# Substitutions in a minibinder against a Variovorax TNase-like protein

The target was a TNase-like domain-containing protein from Variovorax.

Target sequence: MLSATLFCLVVAISDGDSLRVRCGEPGAYRQLTVRLHAIDAPELKQPFGRRAKQALSQMAYRKTARLDCKHDEDRYHRRVCRVQVAPNSCSEARCAKTLDAGLAMLTVGMAWWSRAYADEQSLTERGQYEFAEFEAKARRAGLWADRRPVPPWRWRAEHPRPR

Starting minibinder, 82 residues: MELTEKEKKVVKEFMDEFAAMLGGLTDPEYLKKKPPEVRKAFGRGFIGFLEENGVKELAKKVKEDLTDEDIKKIFANYKKAQ

Folding the sequences together gives this model.
């Protein structure tokens, strides 16, 4: 296990599972593109894509985040990390970063649990992510209000990017 | 089922995390009313947590398809531990 823990400011939200952070000290800031671990949110042009982006923004934008990143950049030059922030109910500087953004996105019905990455999660994390997805579906939360929601991996296959 | 003191501690820790995820919800009727797939996901998470926290003998005894009685006991024991 060669994970890195970073504390970075969330400076932009790209979509429902991607954000941009600024790490480091004054005079030596660096930016990272971060993909949330083990979830897959609707693409921006996909139904619920903009709502998923808004949900992630509401929970994480302009907050200092704890990032736990297990691997080097993926094929799209992003790092895949678990992202934790202070919940909106706590506005003090000392607030613990107890909100797992990926888990929260599942809970509000704005992302799919990506089972392709389940082997990289602890058994505890798998249980939490699985329960959150099934429970959001049972409530018809967010994207689950659609009777036949299209998962993002299928959307991408059916809507290839223009050359 | 009789639990060792270590097993009781680990079960309480699981329930602390479960309740926190749901905003402090501790009503067994919430879970009992959920569709089977949600209840089974709760069971899988419970078993996984037990395994990761060193109470594997209990994990082997727990079934994913928790009965209403199992759920009631889990929540009742958690309420007592509060």
């Amino acid at each position: 296990m060669l994970s890195a823990t970073l504390f970075c400011l969330v400076v932009a939200i790209s979509d429902g599972d991607s954000l941009r952070v600024r790490c480091g000290e004054p005079g030596a800031y660096r930016q990272l593109t971060v993909r949330l671990h083990a979830i897959d949110a609707p693409e921006l042009k996909q139904p619920f894509g903009r709502r998923a982006k808004q949900a992630l923004s509401q929970m994480a934008y302009r907050k200092t985040a704890r990032l736990d990143c297990k691997h080097d950049e993926d094929r799209y030059h992003r790092r895949v990390c678990r992202v934790q922030v202070a919940p909106n109910s706590c506005s003090e500087a000392r607030c613990a970063k107890t909100l797992d953004a990926g888990l929260a996105m599942l809970t509000v019905g704005m992302a799919w649990w990506s089972r392709a990455y389940a082997d990289e999660q602890s058994l505890t994390e798998r249980g939490q992510y699985e329960f959150a997805e099934f429970e959001a579906k049972a409530r018809r939360a967010g994207l689950w209000a659609d009777r036949r929601p299209v998962p993002p991996w299928r959307w991408r296959a059916e809507h290839p990017r223009p050359r | 089922m009789e639990l060792t003191e270590k097993e009781k501690k680990v079960v309480k820790e699981f329930m602390d995390e479960f309740a926190a995820m749901l905003g402090g919800l501790t009503d067994p009727e919430y879970l009992k009313k959920k569709p089977p797939e949600v209840r089974k996901a709760f069971g899988r998470g419970f078993i996984g947590f037990l395994e990761e926290n060193g109470v594997k003998e209990l994990a082997k005894k727990v079934k994913e398809d928790l009965t209403d009685e199992d759920i009631k006991k889990i929540f009742a024991n958690y309420k007592k531990a509060q």

All structures and binding effects described here were predicted by computation, not measured in the laboratory.

## M21->N

The binder was changed by M21->N, with no net effect on predicted binding. In binder helix 1, M21 had rested against target L103, Q128 and F131, whereas the shorter, polar asparagine kept only L103. Binder F18, L22 and L25 gained contacts with target Q128, L103 and F131, respectively, which may have offset the loss in this background. The starting design was retained.

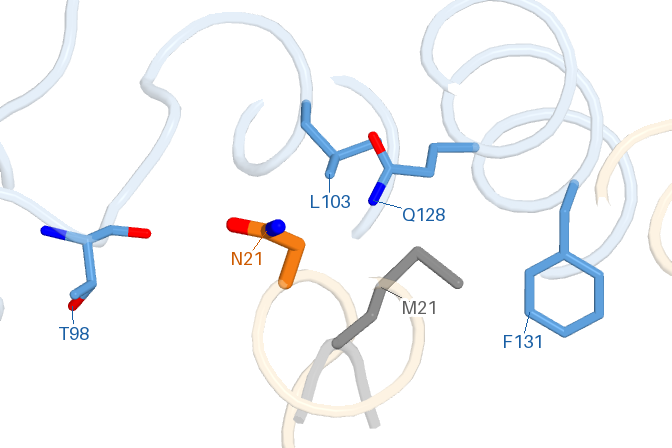
M21->N near target T98, L103, Q128 and F131, with the old side chain gray, the new one orange and target residues blue. Each close-up shows one of several predicted models, with close polar atoms joined by dashes; the description keeps to bonds found in a majority of the models.

## F18->L

F18->L merited attention because it impaired modelled binding. Both side chains at this helix 1 position touched target F131, so the contacts alone did not explain the loss. An aromatic ring may fit against F131 better than a smaller, branched leucine. The mutant was set aside.

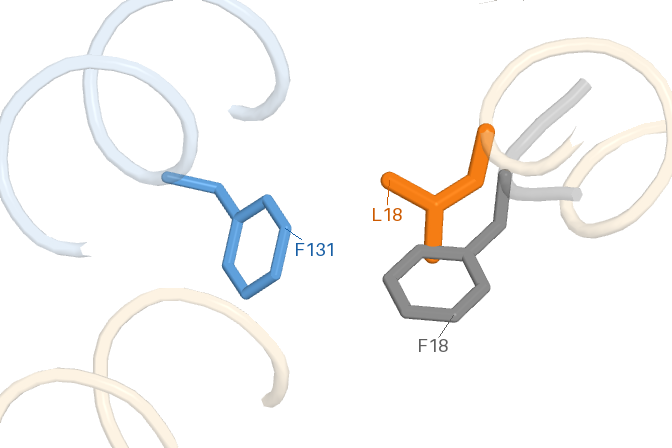
F18->L beside target F131.

## A19->M + G45->K

The computed assessment of A19->M + G45->K was a large loss in affinity. Binder A19, in helix 1, had no persistent target contact, and G45, in helix 3, only grazed target G127. The mutant could not be placed reliably on the target and was discarded. Burying a charged lysine against the target helix was a plausible cause, although the substitutions were not separated.

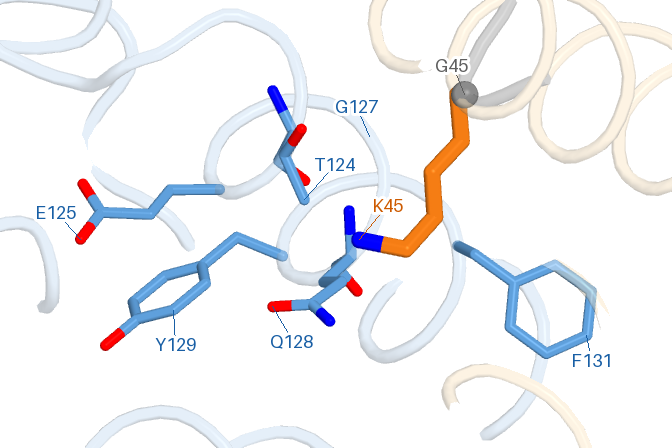
G45->K, with the mutant laid onto the earlier design's pose, near target T124, G127, Q128 and F131.

## E37->Q + G45->H

Following E37->Q + G45->H, the complex was predicted to be far less stable. In binder helix 3, E37 had lain against target F134, and G45 close to target G127. No dependable binding mode emerged, and neither substitution was kept. The polar histidine ring may have been poorly suited to burial, but a cost from removing the charge of E37 could not be excluded.

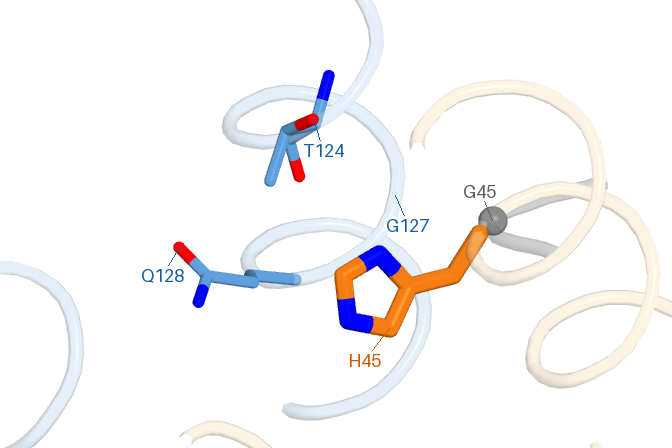
G45->H with target T124, G127 and Q128.

## A41->M

A41->M in the binder was expected to lower affinity sharply. The alanine methyl group, on helix 3, had fitted against target E130 and F131, and with methionine there was no convincing model of the complex. The helices probably approached too closely here to admit a larger side chain. Alanine was retained.

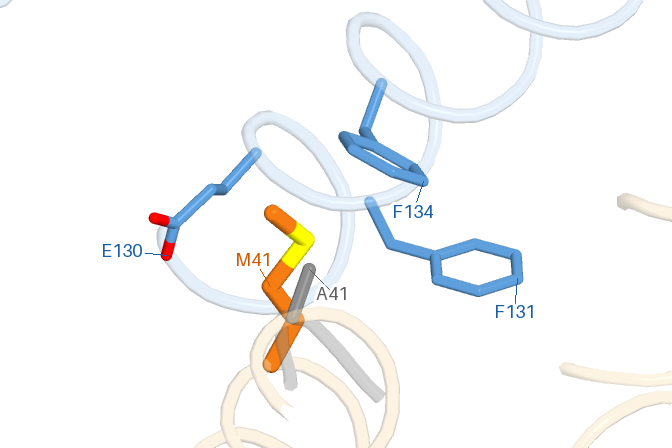
A41->M among target E130, F131 and F134.

## V38->N

For V38->N, the predicted outcome was a large loss of affinity. Binder V38, in helix 3, had nestled among target F131, F134 and E135, whereas the mutant had no well-defined placement. An amide between two phenyl rings would probably give up water without finding adequate hydrogen-bond partners. The substitution was dropped.

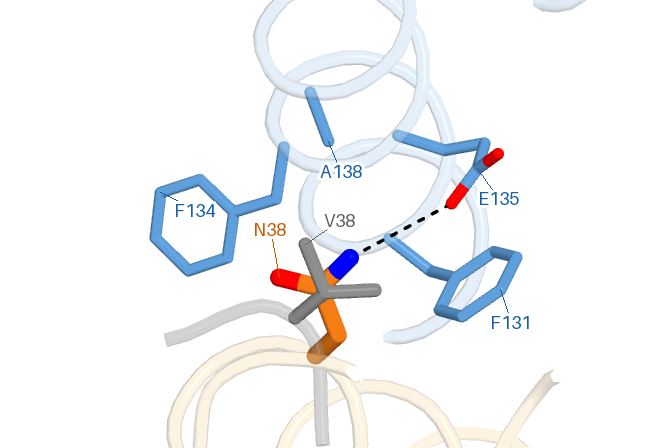
V38->N with target F131, F134, E135 and A138.

## E17->K

The binder was altered by E17->K, and predicted binding was enhanced. In helix 1, E17 had formed a hydrogen bond with target Q128, while the lysine only brushed target T124 and Q128. These contacts did not account for the gain. A positive charge may have better complemented a target helix bearing several glutamates, although the lysine formed no salt bridge. This mutant became the best design so far.

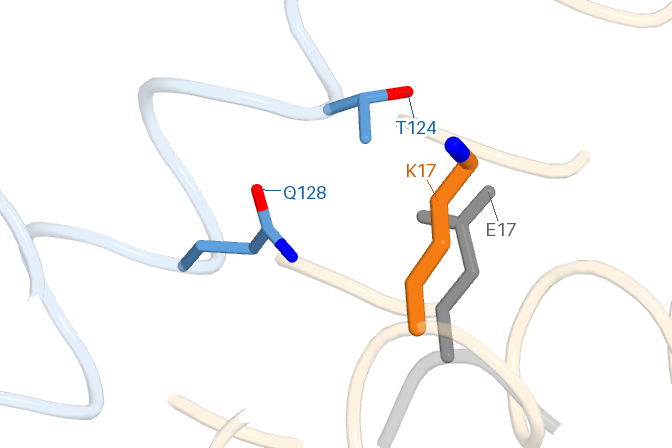
E17->K beside target T124 and Q128.

## M21->N + K79->L

M21->N + K79->L was of interest because it weakened modelled binding relative to the E17->K design. Binder N21 kept the contact with target L103 and hydrogen-bonded to the backbone of target T98 and D100, but lost methionine's contacts with Q128 and F131. Binder L25 gained a contact with target F131. Position 79, in binder helix 5, made no lasting contact as either residue. The new polar bonds may not have repaid the lost packing, though an indirect effect of L79 remained possible. Neither substitution was carried forward.

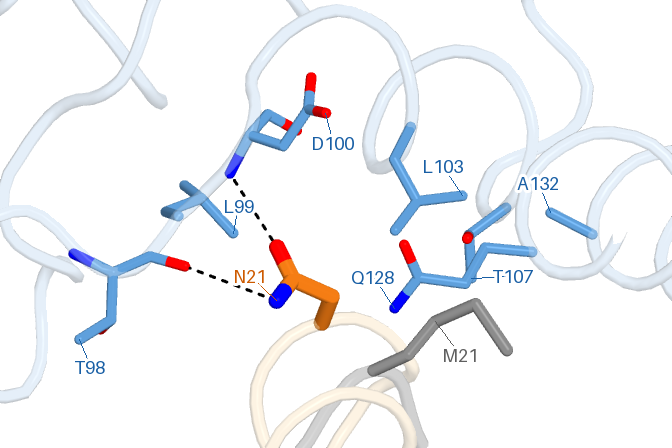
M21->N near target T98, D100, L103 and Q128.

## L31->M + F49->Y

The predictions for L31->M + F49->Y pointed to a loss in affinity. Binder position 31, in helix 2, touched target F131 as either leucine or methionine. In binder helix 3, Y49 preserved the packing of F49 against target T124 and added a backbone hydrogen bond with it. The contacts offered no clear reason for the decline, and the pair was not kept.

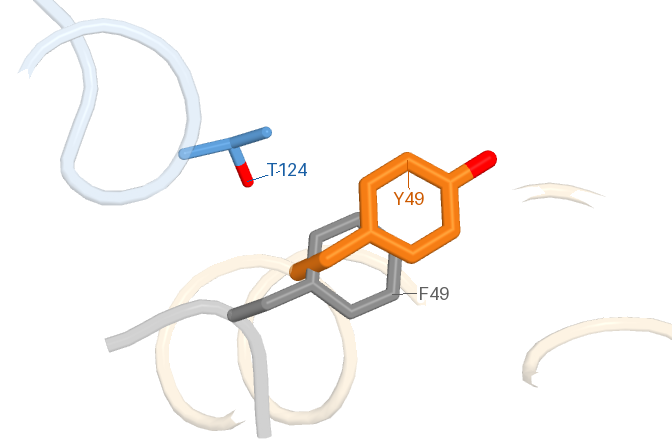
F49->Y beside target T124.

## F18->E + A41->I

Following F18->E + A41->I, the modelled complex was much less stable. Binder F18 and A41 had both contacted target F131, with A41 also meeting E130, but the mutant found no reliable position on the target. Glutamate may have brought charge against a nonpolar ring, and isoleucine may have crowded a tight junction. Either could have been responsible, and both were discarded.

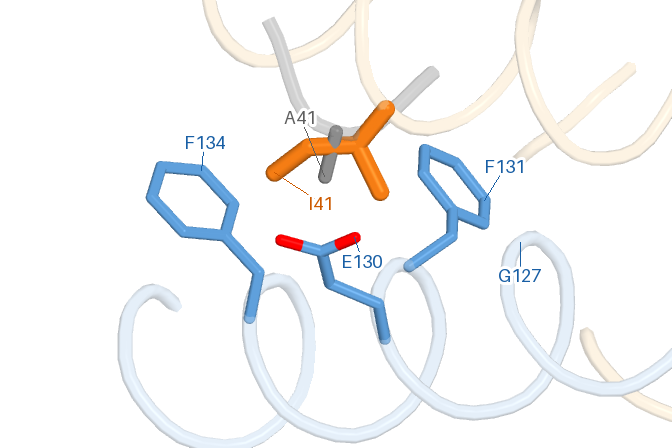
A41->I with target G127, E130, F131 and F134.

## A19->M + G45->F

A19->M + G45->F in the binder was expected to raise affinity. Where G45 had scarcely reached target G127, F45 lay across T124, G127 and Q128. Binder M19, like the alanine before it, made no consistent contact. Binder A41 exchanged target E130 for F134, and binder L22 lost its contact with target F131.

Because target G127 has no side chain, it probably left a hollow that a flat, nonpolar ring could fill more favorably than lysine or histidine. A19->M had also accompanied G45->K, so the contrast between those two mutants lay at position 45, although any contribution of M19 to the gain remained unresolved. Both substitutions joined E17->K in the best design so far.

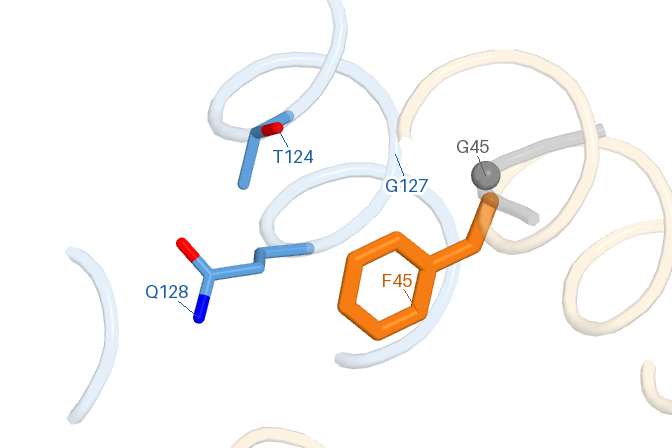
G45->F with target T124, G127 and Q128.

## M21->N in the F45 background

For M21->N in this background, the predicted outcome was a loss of affinity. Binder M21 had contacted target L103 and Q128, and asparagine again held only L103. Binder E52 gained a contact with target S122, but the extra helix 1 contacts seen when the starting design received this substitution did not appear. That may explain why a previously neutral change now carried a cost. Methionine was retained.

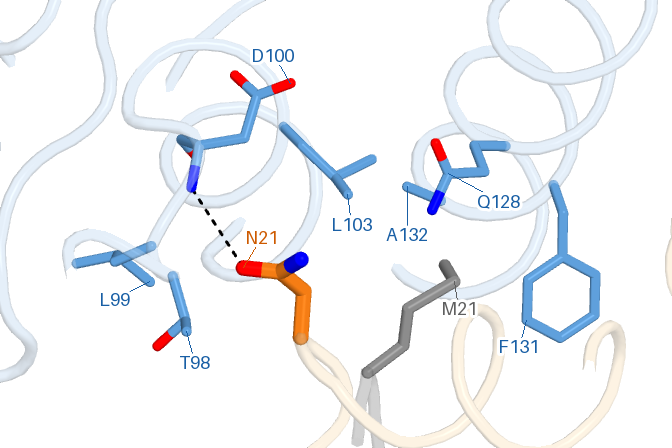
M21->N near target L103, Q128, F131 and A132.

## P28->V + L31->M

The binder was changed by P28->V + L31->M, both in helix 2, and predicted binding was impaired. Position 28 had no stable target contact before or after, position 31 still touched target F131, and binder L22 regained its contact with that ring. The contacts therefore left the loss unexplained. Both mutants containing L31->M had fared worse, which cast suspicion on it without isolating it. The pair was set aside.

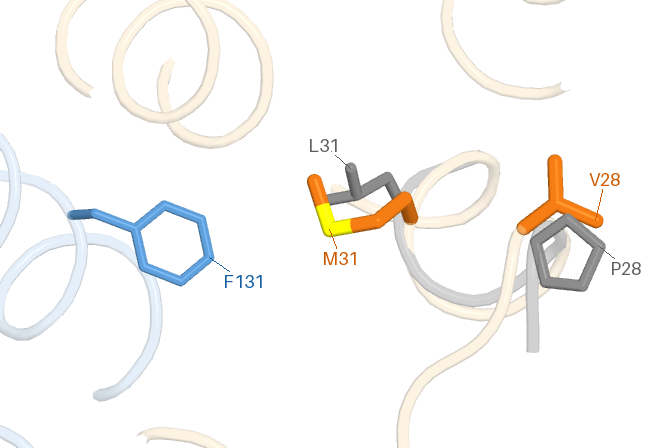
P28->V + L31->M with target F131.

## M21->E + E37->W

M21->E + E37->W deserved note because it reduced computed affinity. Binder E21 replaced methionine's packing against target L103 and Q128 with a hydrogen bond to Q128. Binder W37 spread over target F134, K137 and A138, where E37 had only skimmed F134. Binder L22 gained contacts with target L103 and F131, while binder K17 came near the like-charged target R82. That repulsion, or a carboxylate beside the nonpolar L103, may have outweighed the added packing. The separate effect of tryptophan was unknown, and neither substitution was kept.

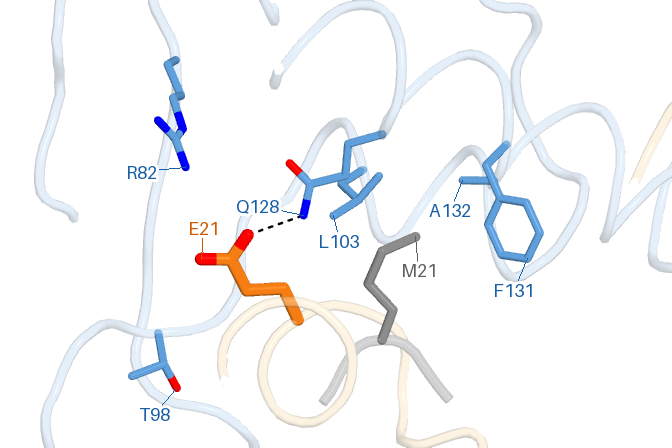
M21->E near target R82, L103, Q128 and F131.

## F49->Y

The computed assessment of F49->Y alone was no real difference in affinity. Both rings rested on target T124, suggesting that the added hydroxyl was tolerated but contributed little. This hinted that L31->M had caused the earlier loss with L31->M + F49->Y, although the background had since changed. F49 was retained.

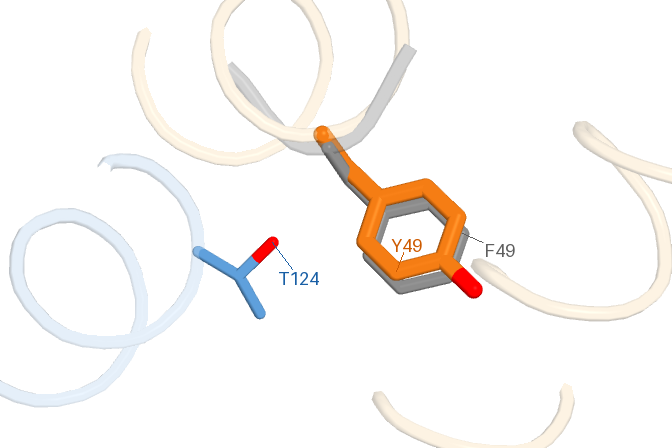
F49->Y with target T124.

## K32->I

Following K32->I, the complex was predicted to be more stable. Neither lysine nor isoleucine at this position in binder helix 2 made sustained contact with the target, so the interface contacts did not explain the improvement. An indirect effect on the segment carrying binder Y30, L31 and K34 was conceivable. The substitution was added to the best design so far.

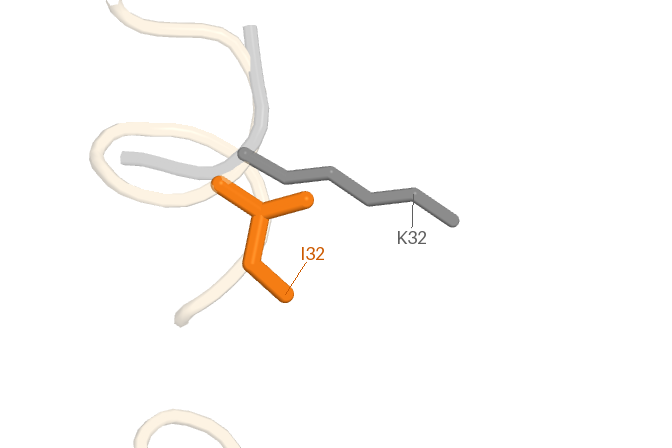
K32->I, with no target residue close enough to be drawn.

## K34->W + P35->Y

K34->W + P35->Y in the binder was expected to lower affinity greatly. In the loop before helix 3, K34 had formed a salt bridge with target E135, and P35 had sat against target A138. The mutant yielded no trustworthy bound arrangement and was discarded. Loss of the charge pair, loss of proline's rigidity and the bulk of two aromatic side chains could each have contributed.

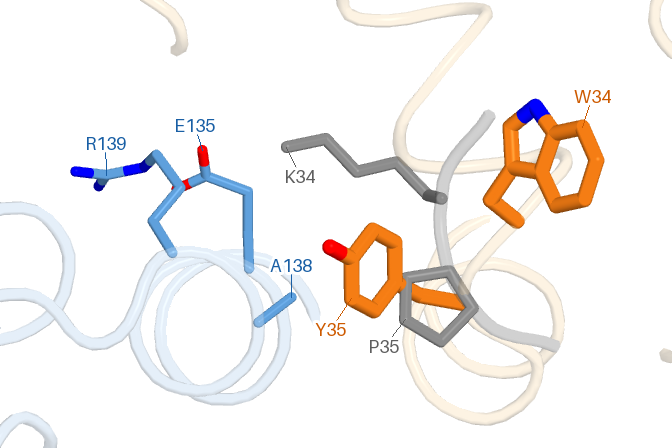
K34->W + P35->Y near target E135, A138 and R139.

## A41->Y

For A41->Y, the predicted outcome was a large loss of affinity. Binder Y41 kept alanine's contacts with target F131 and F134 and also reached E130, so no lost contact explained the result. As with methionine and isoleucine, the larger side chain probably hindered close seating of helix 3. The substitution was not kept.

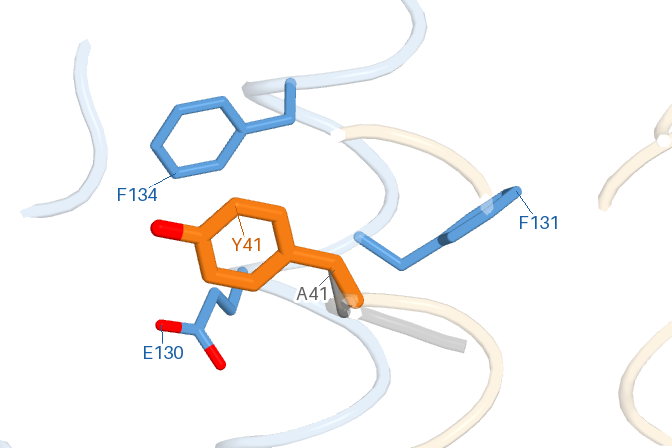
A41->Y among target E130, F131 and F134.

## Final design and target preferences

The best design overall carried E17->K + A19->M + K32->I + G45->F. It was predicted to bind far better than the starting design, and its interface was modelled with confidence.

Final sequence: MELTEKEKKVVKEFMDKFMAMLGGLTDPEYLIKKPPEVRKAFGRFFIGFLEENGVKELAKKVKEDLTDEDIKKIFANYKKAQ

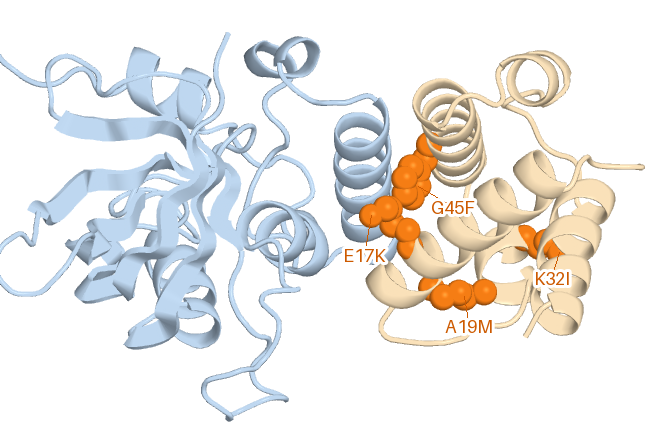
The whole final complex, with the target pale blue, the binder pale orange and side chains that differ from the start as orange spheres.

The predictions favored a closely fitted, nonpolar surface along the target helix running from L123 to R139, centered on F131. Binder F18, M21, V38, A41 and F42 surrounded that ring. The preferred side chains were an aromatic at 18, a long nonpolar one at 21 that also reached target L103, a compact hydrophobic one at 38 and a very small one at 41. Opposite target G127 there was room for phenylalanine at binder position 45, which was favored together with M19.

Polar contacts bordered this core: binder Y30 and K34 with target E135, binder R44 with target E130, and binder E52 with target T124, although none was tested alone. The predictions also favored lysine over glutamate at binder position 17 and isoleucine over lysine at 32, and accepted either phenylalanine or tyrosine at 49. They disfavored bulk at 41, asparagine at 38 and, in the improved backgrounds, polar residues at 21. Paired substitutions that placed lysine or histidine at 45, methionine at 31, or large aromatics at 34 and 35 were likewise predicted to weaken binding.